Substitutions in an antibody Fv against a Rickettsia protein

The target is the putative pterin-4-alpha-carbinolamine dehydratase of Rickettsia canadensis.

Target sequence: MTVLSEKKCIPCEGGVPPLEKKEIDKLLAELQNEWQVNELGHLYKKYKFPNFVKALDFANKIAAIAEQEVHHPNLNISWGVCNVEIWTHKINGLTENDFILAAKIESKI

Starting Fv, with VH and VL each numbered sequentially: VH: QVQLVQSGAEVKKPGASVKVSCKAFGYTFLEMVIHWVRQAPGQGLEWVGWIVAKDGGTNYAQKFQGRVTMTRDTSISTAYMELSRLRSDDTAVYYCARLRFEVPGADIWGQGTMVTVSS VL: DIQMTQSPSSVSASVGDRVTIACRASESVRSFLNWYQQRPGKAPQLLIYAATNLYSGVPSRFSGSGSGTDFTLTINSLQPEDFATYYCQQSYLGISTFGGGTKLEIK

In silico complex, binder last:
């Protein structure tokens, strides 16, 4: 369990500070588990499953976590795959909340 | 090879709307955040807003909120900026520009579209 | 609402001179500051991103420094192609503002 998975997402009222590149690199290293930052600067991971129903079951587990944190990912679900993309929409960038959500997903699967 | 190509110059009357297009060539449009920046004749640069090509998410400068709409058509790799209720001080060159994560600055710019608003 | 104040508004210099352009933010933008060069009739071109990083292909005579509220673009040993207008841009918190620009003219 990373220290990140024990944190609580902070509400975005008034603006949440964006992470600088060095901070992102450090948090990626702490997060592990094949998470990456895509070309848009969004936190991303592909999860694979034996079939469509298992991928959907996983997406429902993510939904529960996202509701608790009041911070929501984009999910793309297809046969045997759930793609998870996390970012802070208001800034089109990354905040610590994005990494907290990713860490909680990893801790509860 | 990577370039952004904008629609041609427009002449409009006050009160009209204008829609400028920005077509991406040479790489994946869905990986782009497109910024719109304008420049009145002899003046500096002014940020208008951005749109995320993949999901259409937008953010606008407060000055333009309520008058600007940014959209995109992913099937033709094109972003649009529409400015309504035009007035003479909207006369400017309008640029689109690309930002990406590894270089968080506008590294590719369109050629600009002159929009003239005159009575 | 972050205002960017750029100074000087213009400067005259000779080829070979060292020029310093300043940009000040009304509140901290940390390192979320970019510099652009614009030649007459052309679109802007990126010089420096994230306050200090030289963009690919930009000559090493350009450098950026600063963080928080005070930023500097330095051009060492000016060349004829460096006579242009320079803009800073903050991009903190998902919005952006530009400085007023600095026109660099040949003396």
């Amino acid at each position: 369990m990373t220290v990140l998975s024990e944190k609580k997402c902070i509400p975005c009222e008034g603006g949440v500070p964006p992470l600088e590149k060095k901070e992102i690199d450090k948090l990626l290293a702490e997060l592990q588990n094949e998470w990456q930052v895509n070309e848009l600067g969004h936190l991303y991971k592909k999860y694979k499953f034996p079939n469509f129903v298992k991928a959907l079951d996983f997406a429902n587990k993510i939904a529960a976590i996202a509701e608790q944190e009041v911070h929501h990912p984009n999910l793309n679900i297809s046969w045997g795959v759930c793609n998870v993309e996390i970012w802070t929409h208001k800034i089109n960038g990354l905040t610590e909340n994005d990494f907290i959500l990713a860490a909680k997903i990893e801790s509860k699967i | 090879q990577v370039q952004l190509v904008q629609s041609g110059a427009e002449v409009k009357k006050p009160g009209a709307s204008v829609k400028v297009s920005c077509k991406a060539f040479g790489y994946t449009f869905l990986e782009m955040v497109i910024h719109w920046v304008r420049q009145a004749p002899g003046q500096g640069l002014e940020w208008v807003g951005w749109i995320v090509a993949k999901d259409g998410g937008t953010n606008y400068a407060q000055k333009f909120q309520g008058r600007v709409t940014m959209t995109r058509d992913t099937s033709i790799s094109t972003a649009y900026m529409e400015l309504s209720r035009l007035r003479s001080d909207d006369t400017a060159v309008y640029y689109c520009a690309r930002l990406r994560f590894e270089v968080p600055g506008a590294d590719i710019w369109g050629q600009g579209t002159m929009v003239t608003v005159s009575s | 609402d972050i205002q960017m104040t750029q100074s000087p508004s213009s400067v005259s210099a000779s080829v070979g001179d060292r020029v310093t352009i300043a940009c000040r933010a009304s509140e901290s933008v940390r390192s979320f500051l970019n510099w652009y060069q614009q030649r007459p009739g052309k679109a802007p071109q990126l010089l420096i991103y994230a306050a200090t990083n030289l963009y690919s292909g930009v000559p090493s005579r350009f450098s950026g420094s600063g963080s928080g509220t005070d930023f500097t673009l330095t051009i060492n040993s000016l060349q004829p192609e460096d006579f242009a207008t320079y803009y800073c841009q903050q991009s903190y918190l998902g919005i952006s503002t530009f400085g007023g620009g600095t026109k660099l003219e040949i003396k």

All structures and outcomes here are computed predictions, not measurements.

1. At first look, VH E31K, K54R and F101W with VL S91N seem to hurt predicted binding badly. In the starting design, our first reference, VH Glu31 lies against target Glu39, VH Lys54 forms a salt bridge with target Glu85, and VH Phe101 rests on target Lys21, Ile24, Val37 and Gly41. VL Ser91 has no steady contact. The variant cannot be placed reliably, so no single substitution can be blamed, and the reference stays.

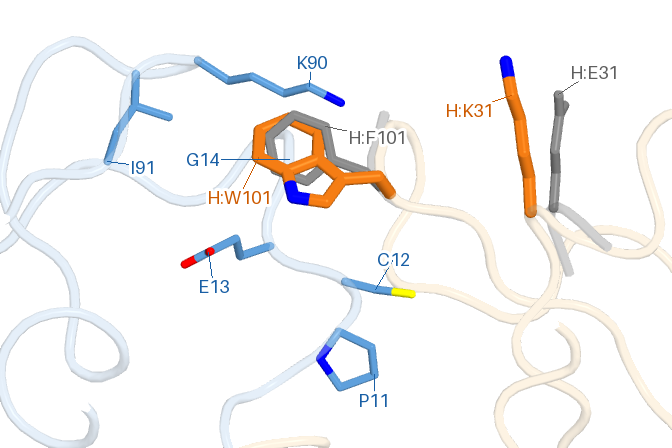
VH F101W and E31K near target Pro11 to Gly14, Lys90 and Ile91, with the old binder overlaid on the new pose (old side chains gray, new orange, target blue). Throughout, dashed lines are the polar contacts of just the one model drawn; the text counts only contacts that most of the models share.

2. On this prediction, VH L30T, K54R, F101W and P104R would make binding slightly stronger. Thr30 only grazes target Leu40, as leucine did, and Arg54 keeps the bridge to target Glu85. Trp101 trades packing on target Ile24 for Glu39 and Leu40, and hydrogen-bonds to the backbone of target Asn38 instead of Glu39. Arg104 reaches the backbone of target Leu19, where proline had no steady contact. The credit cannot be divided, and all four enter the reference.

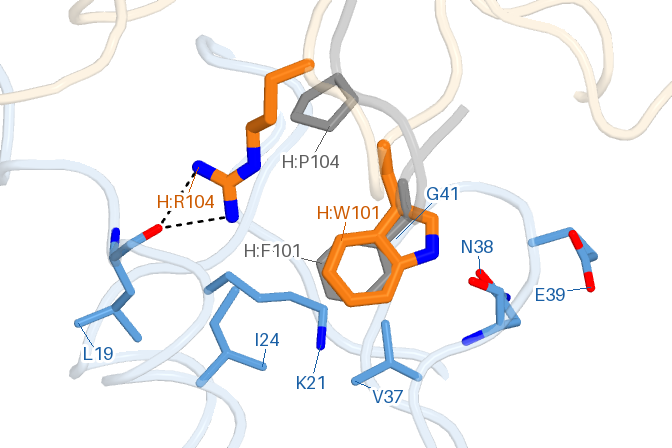
VH F101W and P104R with target Leu19, Lys21, Ile24, Val37, Asn38 and Glu39.

3. VH E31V with VL F32K leaves the modelled hold on the target far looser than the reference's. Valine removes a like-charge pairing with target Glu39, while lysine replaces a ring that lay on target Pro18 and Glu20. Losing that ring may be the cost, but no dependable pose emerges to show it. Neither is kept.

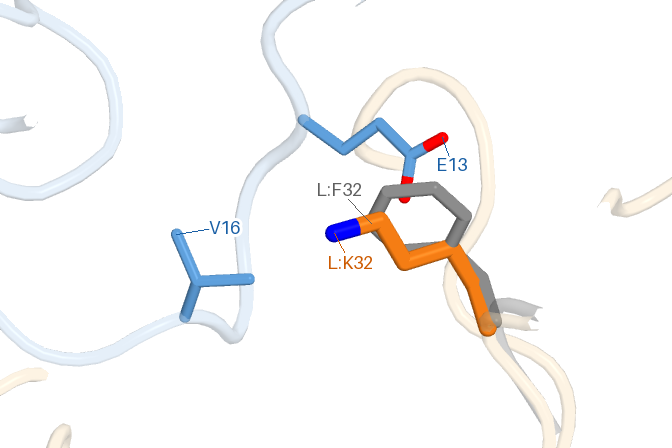
VL F32K near target Glu13 and Val16, with the old binder overlaid on the new pose.

4. For VH R54K and W101F, the predicted consequence for complex formation is a large loss. Both restore starting residues, yet the complex becomes too uncertain to read. Arg54, Trp101 or both may matter more now that VH Thr30 and Arg104 are present. The reference stands.

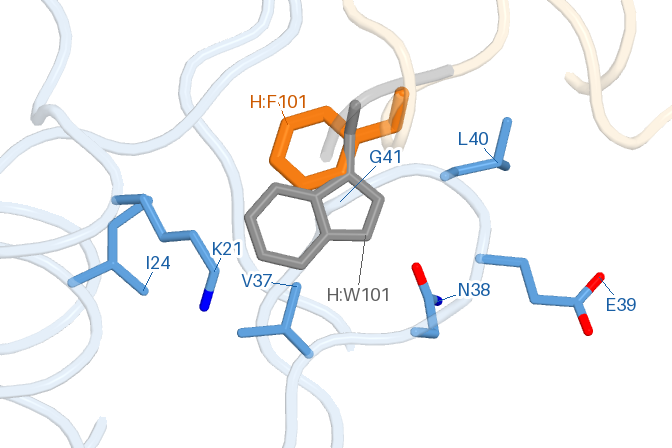
VH W101F with target Lys21, Ile24 and Val37 to Gly41.

5. VH M32K seems to help predicted binding. Methionine only brushed target Leu40, whereas lysine forms a salt bridge with target Glu39. This lone substitution owns the gain, probably by giving that acid a positive partner, and it joins the reference.

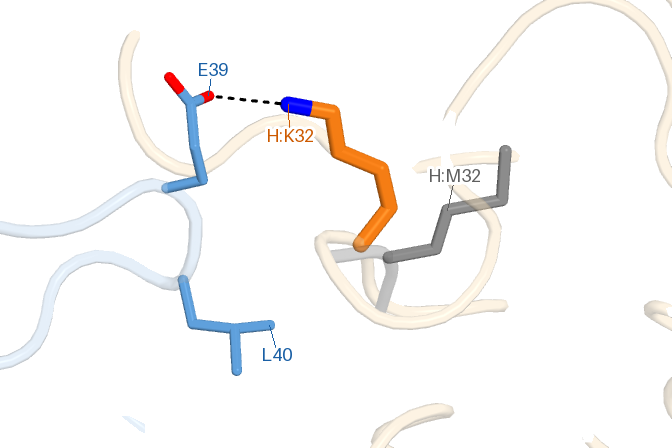
VH M32K beside target Glu39 and Leu40.

6. As modelled, VH W101L with VL R30M would make binding much weaker. The pair removes the broad ring lying on target Lys21 and Val37, along with the arginine that bridges target Glu20 and Glu23. Either loss could matter, but the new binding geometry is unresolved. Both are dropped.

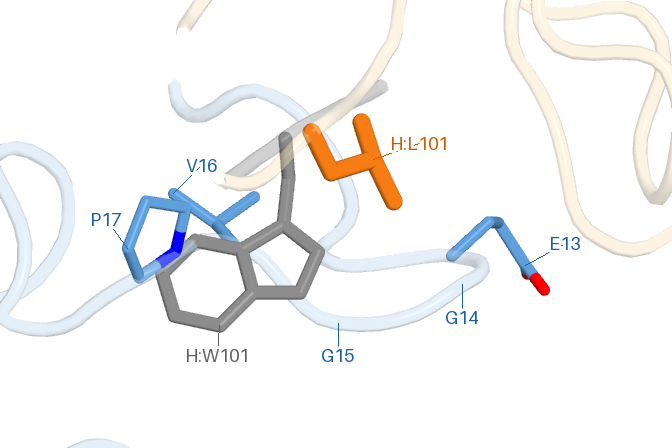
VH W101L near target Glu13 to Pro17, with the old binder overlaid on the new pose.

7. VL N53D and L93G leave the predicted hold slightly tighter. Position 53 has no steady contact before or after. Leu93 skimmed target Val16 to Pro18, Lys90 and Ile91, while glycine skims only Pro18 and Ile91. VL Ser31 gains a backbone hydrogen bond to target Glu20, and VH Arg104 loses its bond to target Leu19, suggesting a small resettling of the loops. Both substitutions carry forward.

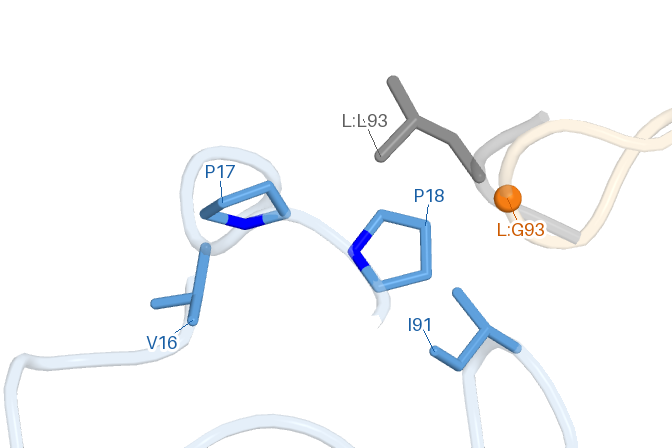
VL L93G with target Val16, Pro17, Pro18 and Ile91.

8. For VH E31S and L99D, the computed effect on complex formation is a gain. Ser31 hydrogen-bonds to target Glu39, where glutamate had set acid against acid. VH Glu102 also stops crowding Glu39, and VH Arg104 bonds to the backbone of target Ile91. Less repulsion is a likely explanation, although position 99, without steady contact in either form, could act indirectly. Both enter the reference.

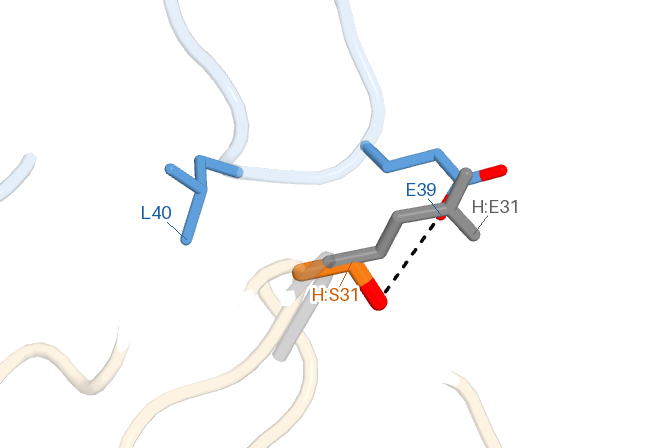
VH E31S beside target Glu39 and Leu40.

9. VH S31K, D99F and R104Q with VL G93M seem to hurt predicted binding. VH Lys31 bridges to target Glu39, and VL Met93 lies along target Gly15 to Pro18. However, VH Gln104 loses arginine's contacts with target Pro18 and Ile91, VH Phe99 finds no steady partner, and VL Ser31 loses a hydrogen bond to target Glu20. The new contacts apparently fail to compensate, and the reference stays.

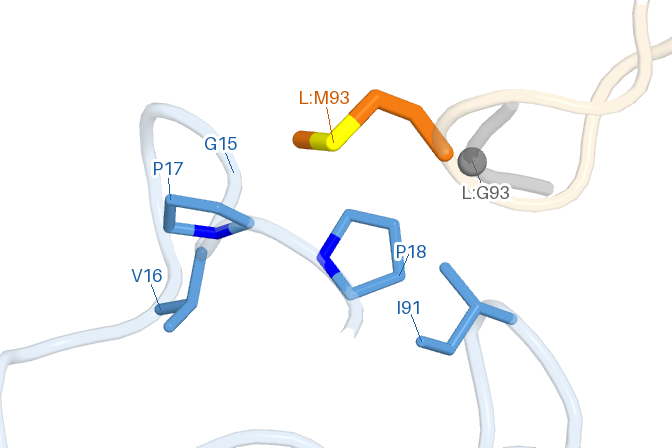
VL G93M with target Gly15 to Pro18 and Ile91.

10. On this prediction, VH S31L, K32I and V52H with VL Y92D would make binding far weaker. They remove polar groups near target Glu39, put a larger residue where valine met target Leu40 and Asn92, and take a ring off target Pro17. Without a trustworthy pose, these remain only possible causes. None is kept.

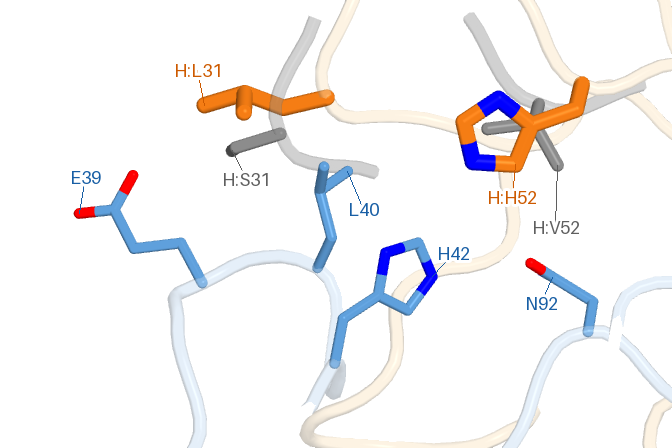
VH S31L and V52H with target Glu39, Leu40, His42 and Asn92.

11. VH R54E and A106L leave the modelled hold far looser. Glu54 still touches target Leu40, but the charge reversal removes the salt bridge to target Glu85, plausibly the main cost. Position 106 has no steady contact either way. VH Trp101 also loses its packing on target Glu39, and VL Ser31 its backbone bond to target Glu20. The reference is unchanged.

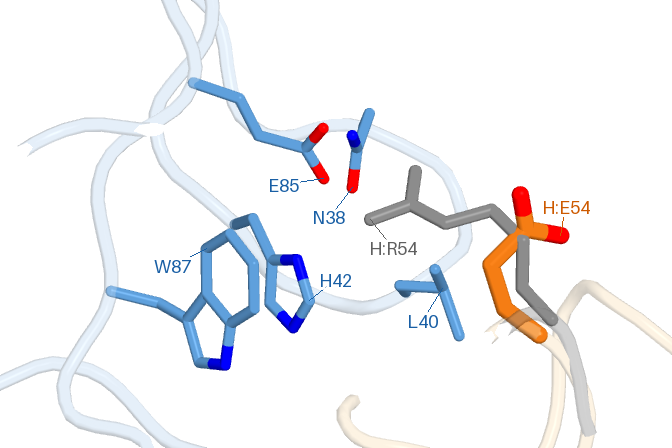
VH R54E with target Asn38, Leu40, His42, Glu85 and Trp87.

12. For VH W50Q, the predicted result for complex formation is a loss. Tryptophan covered target Ile91 and Asn92, whereas glutamine scarcely reaches Asn92, and VH Arg104 loses its bond to Ile91. New packing elsewhere, on target Lys21 and Ile24, does not make up for it. This patch appears to suit a broad ring, and the reference keeps VH Trp50.

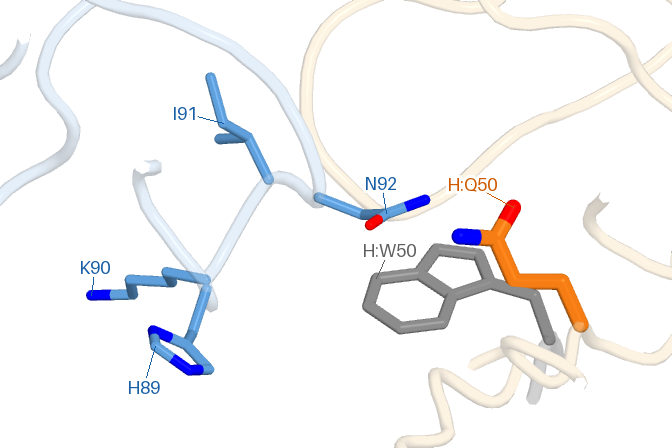
VH W50Q beside target His89 to Asn92.

13. VH W50Y and W101E with VL R30K and G93V seem to hurt predicted binding severely. Both tryptophans go, as does the arginine paired with target Glu20 and Glu23, while valine adds bulk near target Ile91. An acid at VH 101, close to target Glu39, is a reasonable suspect, but the model settles on no clear arrangement. All are discarded.

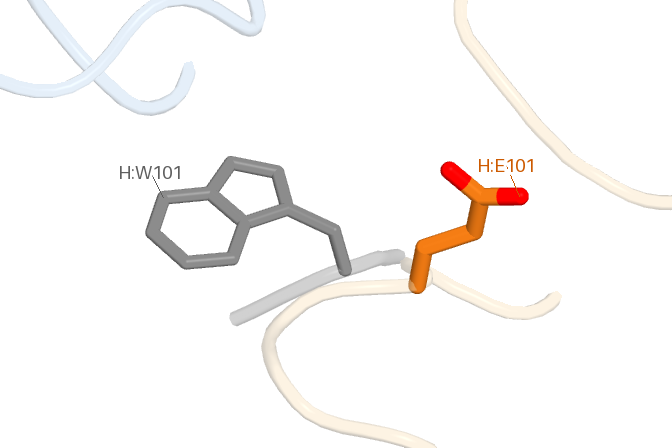
VH W101E, with the old binder overlaid on the new pose and no target residue near enough to draw.

14. By this calculation, VH S31K, K32M, W101F and R104E would make binding much weaker. They replace the serine bonded to target Glu39, a lysine that by now only grazes that acid, and the residues bonded to the backbones of target Asn38 and Ile91. The variant's placement is too doubtful for contacts to explain the loss, and the reference holds.

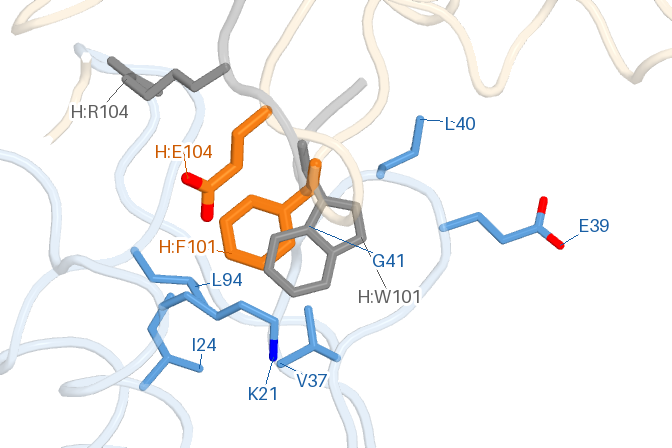
VH W101F and R104E with target Lys21, Ile24, Val37, Glu39 and Leu94.

15. VH T30I and R54Y leave the predicted hold looser. Position 30 still just brushes target Leu40. Tyr54 packs against target Leu40 and His42 but cannot form the salt bridge with Glu85, suggesting that charge is worth more here than added surface. Packing on target Glu39 and Pro17 also thins elsewhere. Neither is kept.

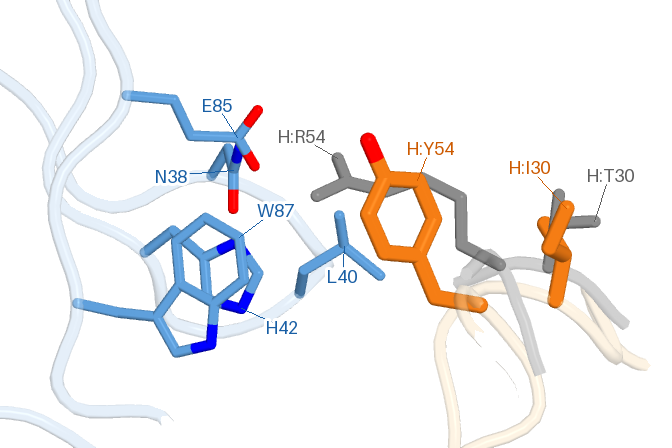
VH R54Y and T30I with target Asn38, Leu40, His42, Glu85 and Trp87.

16. For VH W50I and W101T, the computed consequence for complex formation is a large loss. Smaller, branched side chains replace the rings lying on target Ile91 and Asn92 and around target Val37. No credible pose results, so lost packing is only an inference, though it agrees with step 12. The reference stays.

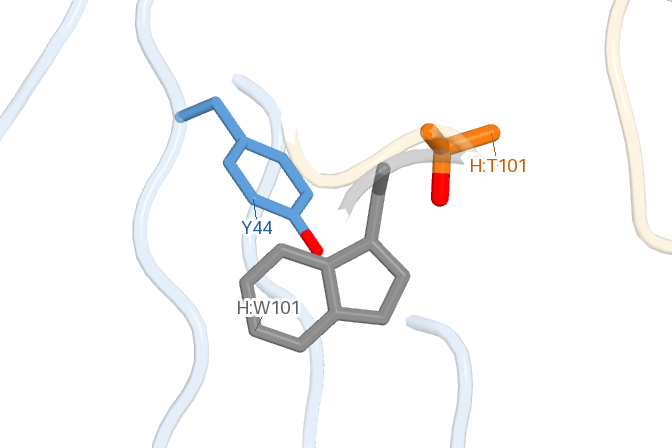
VH W101T near target Tyr44, with the old binder overlaid on the new pose.

The best design is the reference set in step 8, carrying VH L30T, E31S, M32K, K54R, L99D, F101W and P104R with VL N53D and L93G. Its predicted binding is far better than the start's, and its interface is modelled with moderate confidence.

Final sequence: VH: QVQLVQSGAEVKKPGASVKVSCKAFGYTFTSKVIHWVRQAPGQGLEWVGWIVARDGGTNYAQKFQGRVTMTRDTSISTAYMELSRLRSDDTAVYYCARDRWEVRGADIWGQGTMVTVSS VL: DIQMTQSPSSVSASVGDRVTIACRASESVRSFLNWYQQRPGKAPQLLIYAATDLYSGVPSRFSGSGSGTDFTLTINSLQPEDFATYYCQQSYGGISTFGGGTKLEIK

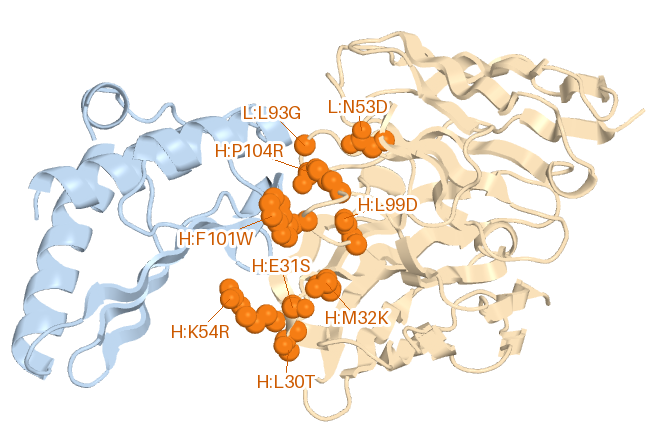
The final complex, with the target pale blue, the binder pale orange and side chains that differ from the start as orange spheres.

Against this target, the predictions favor broad aromatic side chains at VH 50, over target Ile91 and Asn92, and at VH 101, against target Lys21 and Val37 to Gly41. Tryptophan fares best at both, although only position 50 is tested alone. VH Val52 adds packing on target Leu40 and Asn92, VL Phe32 on target Pro18 and Glu20, and VL Tyr92 on target Pro17.

They also favor complementary partners for the target's acids: arginine at VH 54 for Glu85, arginine at VL 30 for Glu20 and Glu23, and serine at VH 31 with lysine at VH 32 near Glu39. VH Asn59 and Arg104 supply hydrogen bonds to the target backbone, and VL Ser31 to target Glu20. Most of this evidence comes from combined substitutions, but it argues against shrinking the tryptophans, giving up the arginine salt bridges, or placing an acid next to target Glu39 or Glu85.